The starting design is a helical minibinder of 94 residues, set against phosphoribosylglycinamide formyltransferase 1 from Bacteroidota.

Target sequence: MNKEIKSFAIYCSQGASRVLKFYADNSNLAKYSPSIVIYDGNRIDVIQQLKYLFSERLILFNYDGLTSEQKSKINSVTSLFIHEQLNAHNIDFLLCFGERILKKNLINAYFNRLINFHPSILPSFKGLAAIDQALNYNAALLGNTAHYIDEGVDTGRIIIQTAMLKEDFESYEDVLELQLPMIKIILRDLLNYLITSDEIFEDIKERRKSFIMPLHCDIK

Starting binder: MSEEYKIMRKVLKKFKPSLEGMLEALKELAKALMEEDKKTGKITPKKFRKMLIKLIIYMVADMIVEDKILTEEDIKRIAKLVKKLLKEFKKLKK

The two are predicted to dock like this:
Amino acid sequence: MNKEIKSFAIYCSQGASRVLKFYADNSNLAKYSPSIVIYDGNRIDVIQQLKYLFSERLILFNYDGLTSEQKSKINSVTSLFIHEQLNAHNIDFLLCFGERILKKNLINAYFNRLINFHPSILPSFKGLAAIDQALNYNAALLGNTAHYIDEGVDTGRIIIQTAMLKEDFESYEDVLELQLPMIKIILRDLLNYLITSDEIFEDIKERRKSFIMPLHCDIK
Amino acid sequence: MSEEYKIMRKVLKKFKPSLEGMLEALKELAKALMEEDKKTGKITPKKFRKMLIKLIIYMVADMIVEDKILTEEDIKRIAKLVKKLLKEFKKLKK
Repeated sequence: MNKEIKSFAIYCSQGASRVLKFYADNSNLAKYSPSIVIYDGNRIDVIQQLKYLFSERLILFNYDGLTSEQKSKINSVTSLFIHEQLNAHNIDFLLCFGERILKKNLINAYFNRLINFHPSILPSFKGLAAIDQALNYNAALLGNTAHYIDEGVDTGRIIIQTAMLKEDFESYEDVLELQLPMIKIILRDLLNYLITSDEIFEDIKERRKSFIMPLHCDIK
Repeated sequence: MSEEYKIMRKVLKKFKPSLEGMLEALKELAKALMEEDKKTGKITPKKFRKMLIKLIIYMVADMIVEDKILTEEDIKRIAKLVKKLLKEFKKLKK
């Protein structure tokens, strides 16, 4: 049976912190190299760091070059740009860390191939400021959910979740850094399963839907 | 990037993703955090425990990537070591 190598892209915004932290480990860059990285921010320091890691694989979205009408439709404009880059580079799946809401044409064309990382234990605390929502609600657990993107806000099928005790919270980074091992597990599964069809993606999704590796610890 | 995180990353690189590697990595991380606290005084028992747990989560992910499994007995051994290391750290803070 011939193996088929799959490719992935990354979409990131703002500080790109999860991406920069993940690839600060050189072994991750060697093992889990993206075909392209799309950045839609304008922070020079972040662009310099991404360029250092990814060089010609870095693709910059030029917000400042947009017309006023395009800026008023930024989610649609950004979604179209991402869609064009995924097609042009024959991308199999996308890891989404960016801030823009992806639109229906992209979602439909890349069904079960777009993965978001949300900083709550879904289905709880959807939408913006999810960590603050959980803290304000006095939730006992904080965590993250990796899930497929659909047309809803944080409603797509769950791939994997992490959890931590709320009592251990000192900063948002305590929660967000738990996404780094999730990225590694997801990339291992998707790159090593020799994905040749949507049926294989559906099988991976079903096997991983309930995977949770919360550290149960009797050390308190 | 915090100094504790940098220390943890160095430890992660040193040890293979296995039960025995994890037990040794926990000991080395605890030692390095104790030495860092001697210099700075900035590591609380809460942060010490959080860093040990984070190391475990990262190494579990590495083990999963290599199709390795932790048994219930393995988890008990890990928990026992973490309790011991935390107790040692709390004594040093007194």

Every structure and binding outcome here is computed, and none is measured.

Helix 3 supplies most of the binder's interface. At one end, R49, K50 and K54 form salt bridges with an acidic patch made of target D168, E170, D174 and E177. Further along, binder I57, Y58, A61 and I64 cover a nonpolar surface around target P181 and I185. Binder D62 and D67 pair with target K184 and R188, and Y5 reaches from helix 1 to target E177. Each trial edits the best design so far, called the parent.

## Trial 1: K54→F and K68→I

With K54→F and K68→I, binding would probably be greatly improved. Binder K54 gives up its salt bridge to target E177, and the new ring lies against target M164, F169, D174, E177 and L178. Binder R9 takes over the pairing with E177, while Y5 gains a hydrogen bond to target D174. Loop position 68 has no lasting contact before or after, so the ring is the likelier cause, though neither edit is tested alone. Both carry forward.

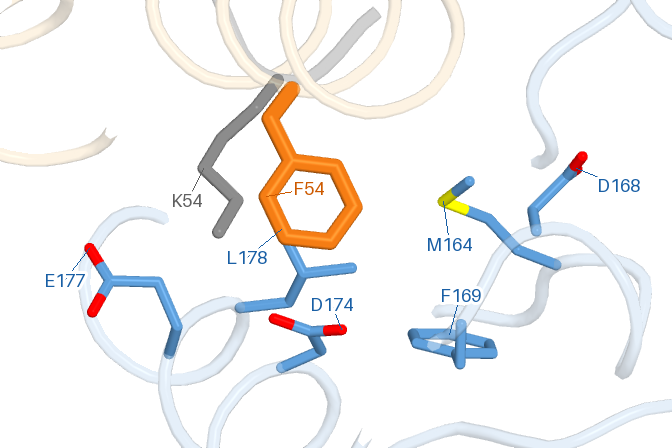
K54→F, with the old side chain gray, the new one orange, and target M164, D168, F169, D174, E177 and L178 blue. Throughout, dashed lines are the polar contacts of just the one model drawn; the discussion ignores those that don't recur across predictions.

## Trial 2: F54→N and D62→H

Introducing F54→N and D62→H is predicted to lower binding sharply. The variant cannot be placed reliably on the target, so only the old contacts offer clues. Asparagine is small and polar for the site around target M164 and L178, and histidine lacks the negative charge that pairs with target K184. Either loss could matter, and the parent stays.

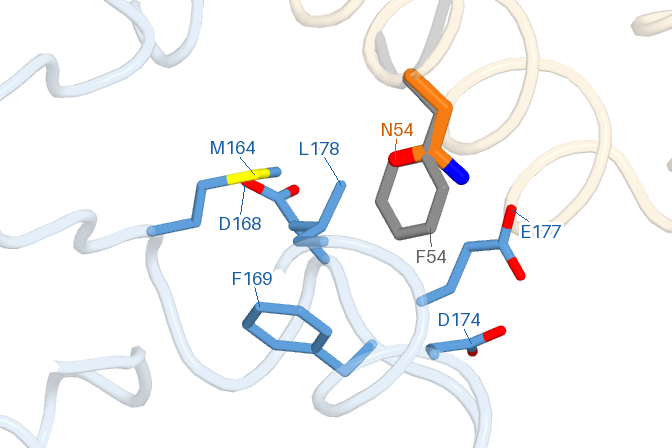
F54→N, with the variant laid onto the parent's pose, near target M164, D168, F169, D174, E177 and L178.

## Trial 3: I53→G

With I53→G, binding is expected to stay about level with the parent. The isoleucine on helix 3 rests against target M164, whereas glycine only grazes target L215. Binder F54 also loses touch with M164, which suggests that these contacts are dispensable. The edit is not kept.

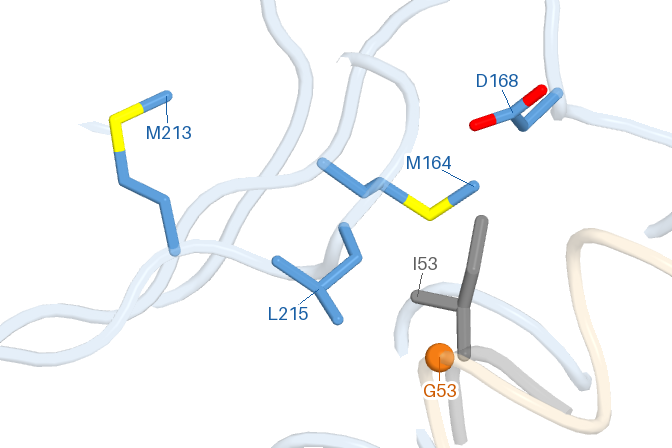
I53→G beside target M164, D168, M213 and L215.

## Trial 4: A79→K

The modelled interaction benefits from A79→K. On helix 4, alanine scarcely reaches target L215, but the longer, positive lysine lies against target D218 and forms a salt bridge with it. Binder R49 and I53 also gain contacts with target K220 and I219, respectively. The gain may come from the charge pair or from a closer fit along this stretch. K79 joins the parent.

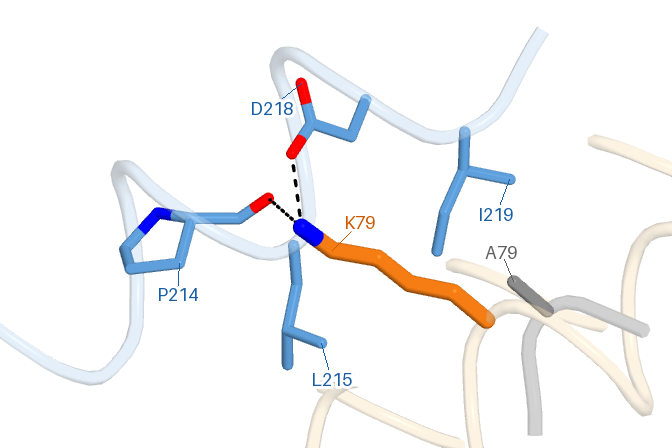
A79→K beside target P214, L215, D218 and I219.

## Trial 5: I53→R and Y58→H

Together, I53→R and Y58→H are likely an improvement. Binder position 53 trades its contact with target I219 for salt bridges to E167 and D168, adding positive charge opposite the acidic patch. Further along helix 3, histidine keeps tyrosine's contacts with target L180 and P181 and its hydrogen bond to the E177 side chain, but loses the one to the backbone. The salt bridges are a tempting explanation, yet a paired trial cannot assign the credit. Both edits carry forward.

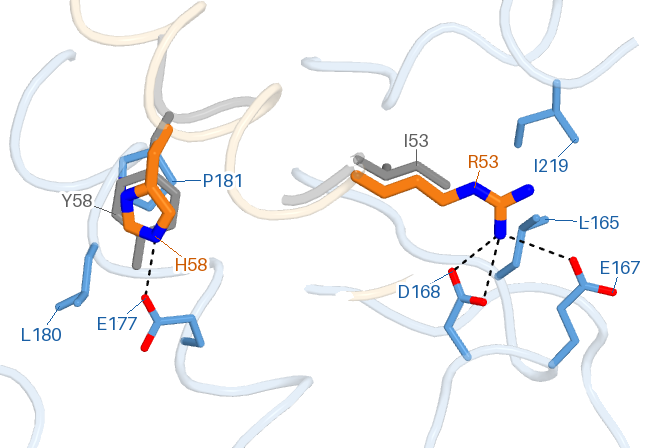
I53→R and Y58→H with target L165, E167, D168, E177, L180, P181 and I219.

## Trial 6: M8→R and A61→E

If M8→R and A61→E were made, predicted binding would be severely compromised. No dependable bound arrangement emerges. In the parent, M8 on helix 1 touches target E177, and A61 sits against target P181 and I185. Pushing a larger, charged glutamate into that nonpolar spot is plausibly costly, although the arginine may also contribute. Neither edit is kept.

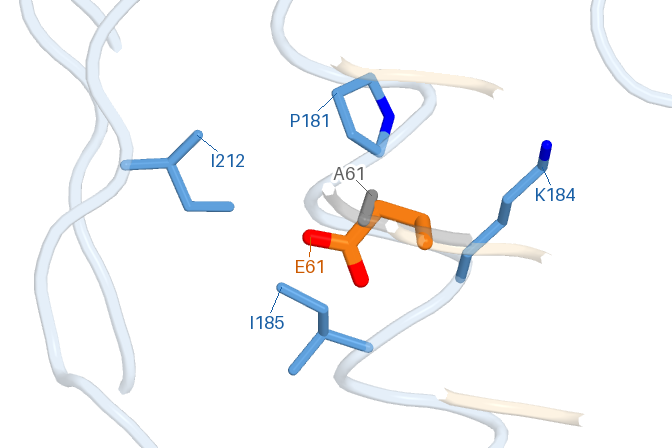
A61→E beside target P181, K184, I185 and I212.

## Trial 7: K50→D and F54→R

Introducing K50→D and F54→R is predicted to weaken binding greatly. Binder K50 pairs with target E170 and D174, whereas aspartate puts a negative charge beside target D168. Arginine at 54 forms a salt bridge with target E177 and still touches D174 and L178, but it does not reach M164. Charge repulsion, loss of the ring or both may outweigh the new pairing. The parent stays.

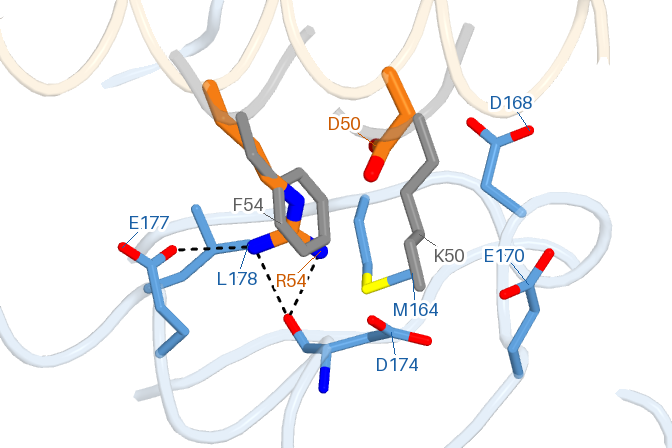
F54→R and K50→D with target M164, D168, E170, D174, E177 and L178.

## Trial 8: R9→M

With R9→M, binding is expected to fall far below the parent's. On helix 1, R9 forms a salt bridge with target E177 despite lying near the like charge of target K21. Neutral methionine only brushes target E177 and L180. Binder R49 and R53 also lose salt bridges to target D168 and E167, and new packing elsewhere does not appear to compensate. This single edit suggests that R9 helps seat the binder over the acidic patch, and the arginine stays.

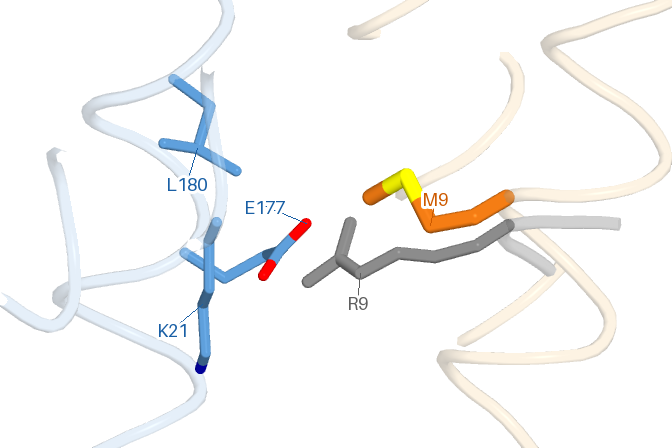
R9→M beside target K21, E177 and L180.

## Trial 9: R9→I and F54→A

The predicted interaction suffers heavily under R9→I and F54→A. Isoleucine touches target A24 but cannot form a salt bridge with E177. Alanine leaves the ring's site largely empty, with only a glancing contact to target E177, and the binder shifts on the target. Since replacing R9 is already costly in trial 8, the alanine's share is uncertain. Both edits are dropped.

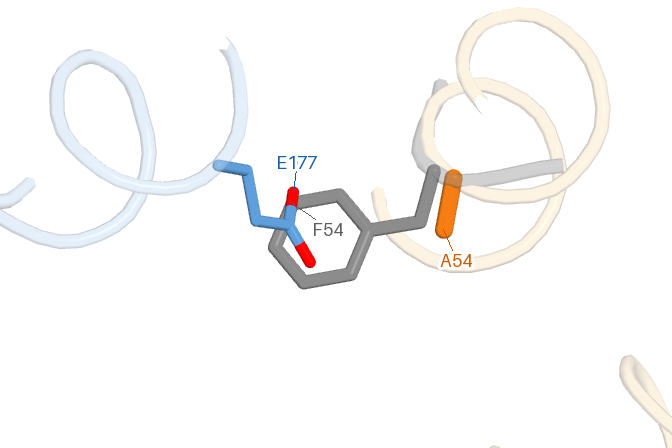
F54→A near target E177, with the parent laid onto the variant's pose.

## Trial 10: Y5→N and K50→G

Combining Y5→N and K50→G is likely a major setback. Asparagine still touches target E177 but loses tyrosine's contact with E173 and its hydrogen bond to D174. Glycine removes the lysine's salt bridges to target E170 and D174, and it may also loosen helix 3. Both helices thus give up contacts with the same acidic patch. The parent is unchanged.

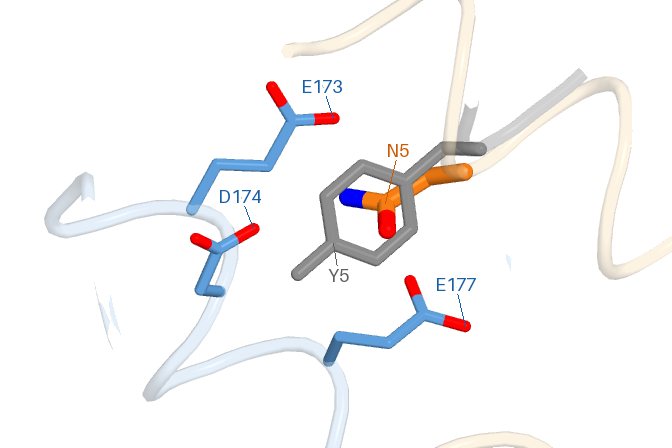
Y5→N beside target E173, D174 and E177.

## Trial 11: Y5→N

If Y5→N alone were made, predicted binding would be compromised. The tyrosine spans target E173 and E177 and hydrogen-bonds to D174, while the shorter asparagine hardly reaches E177. Reach and ring surface therefore seem useful here. The loss is smaller than in trial 10, implying that K50→G adds a cost of its own there. Y5 stays.

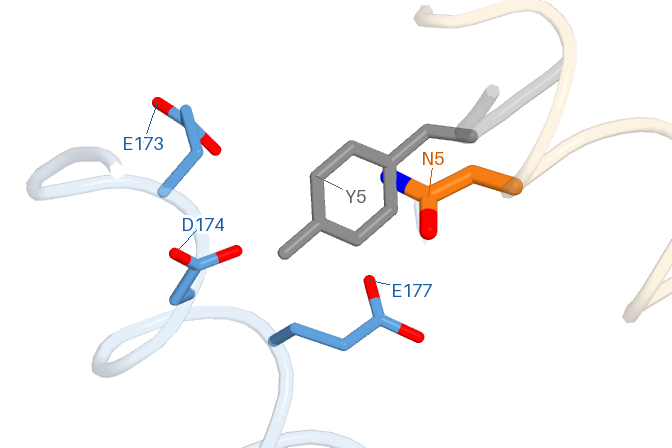
Y5→N as a single edit, with target E173, D174 and E177.

## Trial 12: V65→F and K79→N

Introducing V65→F and K79→N is predicted to lower binding. Near the end of helix 3, valine rests on target K184, I185 and R188, with a backbone hydrogen bond to R188. Phenylalanine reaches target L29 and Y32 but gives up I185 and that hydrogen bond, so extra bulk need not mean a better fit. In this parent K79 only skims target C217, and asparagine similarly skims L215 and H216. The two effects cannot be separated, and neither edit is kept.

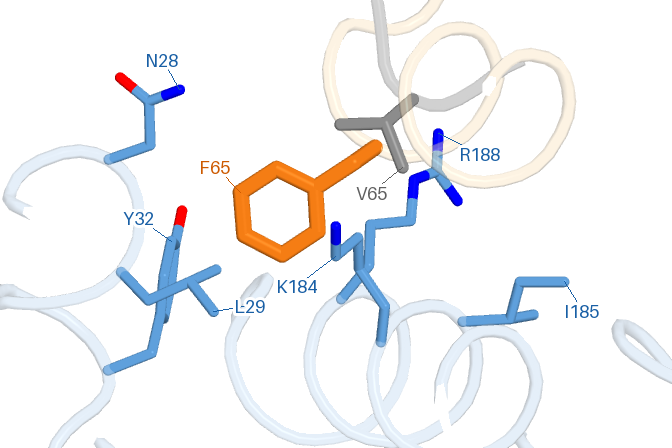
V65→F among target N28, L29, Y32, K184, I185 and R188.

## Trial 13: K50→R and D67→S

With K50→R and D67→S, binding is expected to decrease relative to the parent. Arginine preserves the salt bridges to target E170 and D174, though it loses contact with D168, and binder K47 and R53 lose nearby salt bridges. In the loop after helix 3, serine cannot replace aspartate's charge pairing with target R188. Either end of the interface could account for the decline. The parent stays.

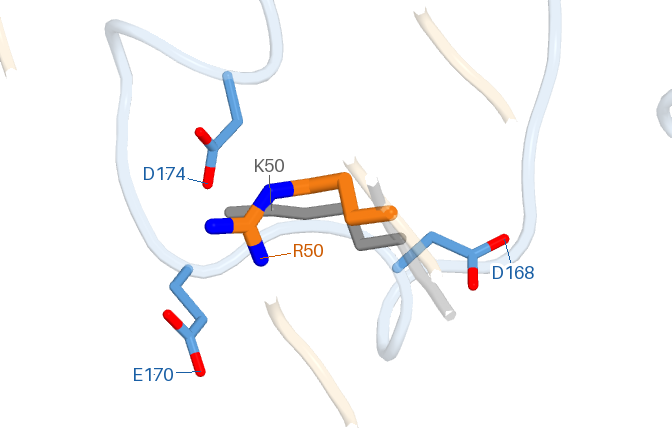
K50→R beside target D168, E170 and D174.

## Trial 14: R49→K and A61→M

The modelled interaction suffers badly with R49→K and A61→M. Lysine keeps the positive charge but contacts target I219 in place of arginine's partners, E167 and D168. Methionine keeps target P181 but exchanges I185 for M213, and binder I57 comes off P181. Crowding at position 61 would fit both this result and trial 6, although neither isolates it. Both edits are dropped.

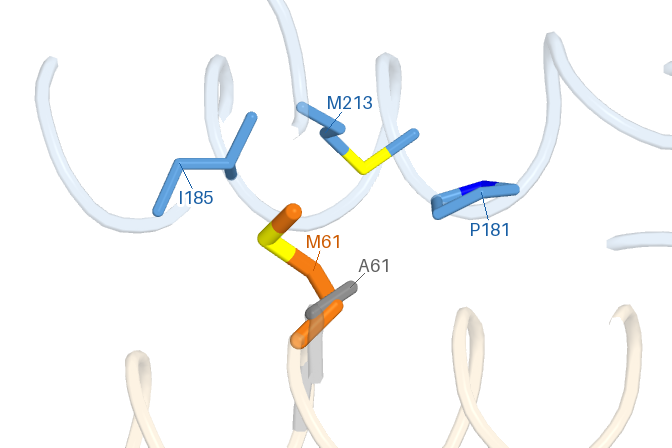
A61→M beside target P181, I185 and M213.

## Trial 15: K79→R

K79→R is likely a wash. Lysine makes only faint contact with target C217, and arginine finds no consistent partner. The salt bridge to target D218 seen in trial 4 is already absent from the parent, so there seems little for this charge-preserving swap to disturb. K79 stays.

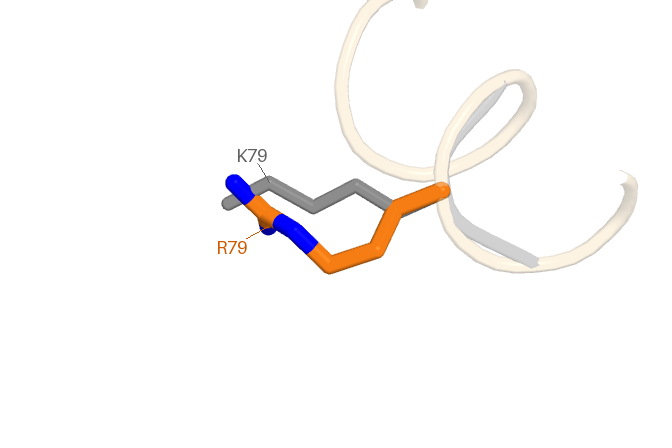
K79→R, with the parent laid onto the variant's pose and no target residue close enough to draw.

## Trial 16: Y5→F and I64→P

If Y5→F and I64→P were made, predicted binding would be much weaker. Phenylalanine keeps the ring contacts with target E173 and E177 but lacks the hydroxyl needed to bond to D174. Proline loses isoleucine's contact with target I185 and, having no backbone amide hydrogen, may distort helix 3. New backbone hydrogen bonds from binder A61 and M63 to target R188 fit such a rearrangement, though they do not prove that proline is responsible. Neither edit is kept.

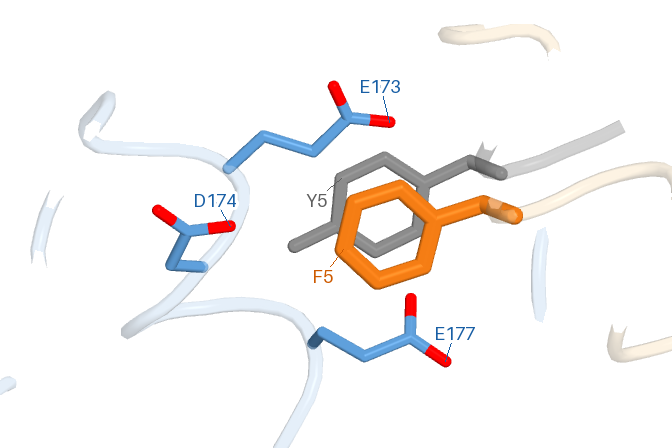
Y5→F beside target E173, D174 and E177.

## Trial 17: R53→L

Introducing R53→L is predicted to leave binding essentially intact. The salt bridges to target E167 and D168 disappear, and leucine only brushes target H216 and I219, so the contacts do not explain the tolerance. Together with trial 3, this suggests that position 53 is permissive. It also hints that Y58→H matters in trial 5, although that edit is never tested alone. The parent stays.

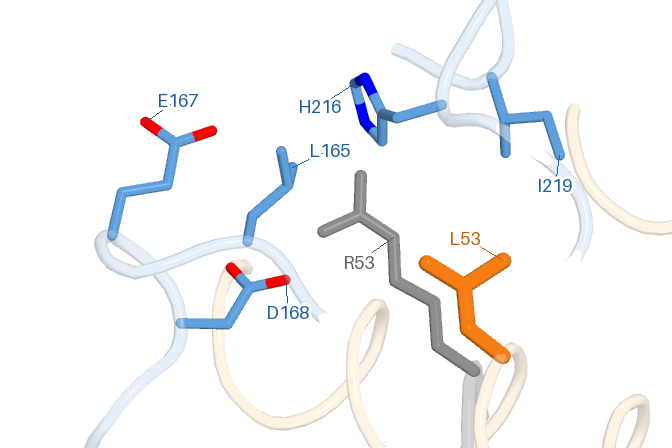
R53→L beside target L165, E167, D168, H216 and I219.

## The final design and what the target favors

The best design comes from trial 5 and carries I53→R, K54→F, Y58→H, K68→I and A79→K. It is predicted to bind far better than the start, and its interface is modelled with confidence.

Final binder: MSEEYKIMRKVLKKFKPSLEGMLEALKELAKALMEEDKKTGKITPKKFRKMLRFLIIHMVADMIVEDIILTEEDIKRIKKLVKKLLKEFKKLKK

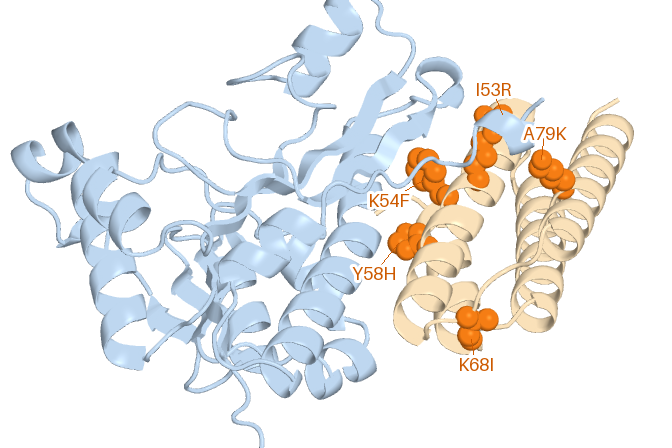
The whole final complex, with the target pale blue, the binder pale orange and side chains that differ from the start as orange spheres.

The predictions favor positive charge facing the target's acidic patch. The clearest case is binder R9 opposite target E177, followed by K50 opposite E170 and D174, with weaker evidence for R49. They also favor aromatic side chains here: tyrosine at binder position 5, and probably phenylalanine at 54, where a ring can reach nonpolar target L178 among the acids.

Further along, the favored design covers target L180, P181 and I185 with binder I57, H58, a small A61, I64 and V65. It keeps acidic D62 and D67 opposite target K184 and R188. These preferences rest on contacts and paired edits, so they are less certain. Binder position 53 tolerates very different side chains, and 79 accepts lysine or arginine.

The predictions argue against removing the charge at binder position 9 or shortening the tyrosine at 5. More tentatively, they disfavor an acid or glycine at 50, loss of the ring at 54, bulk or charge at 61, and proline at 64.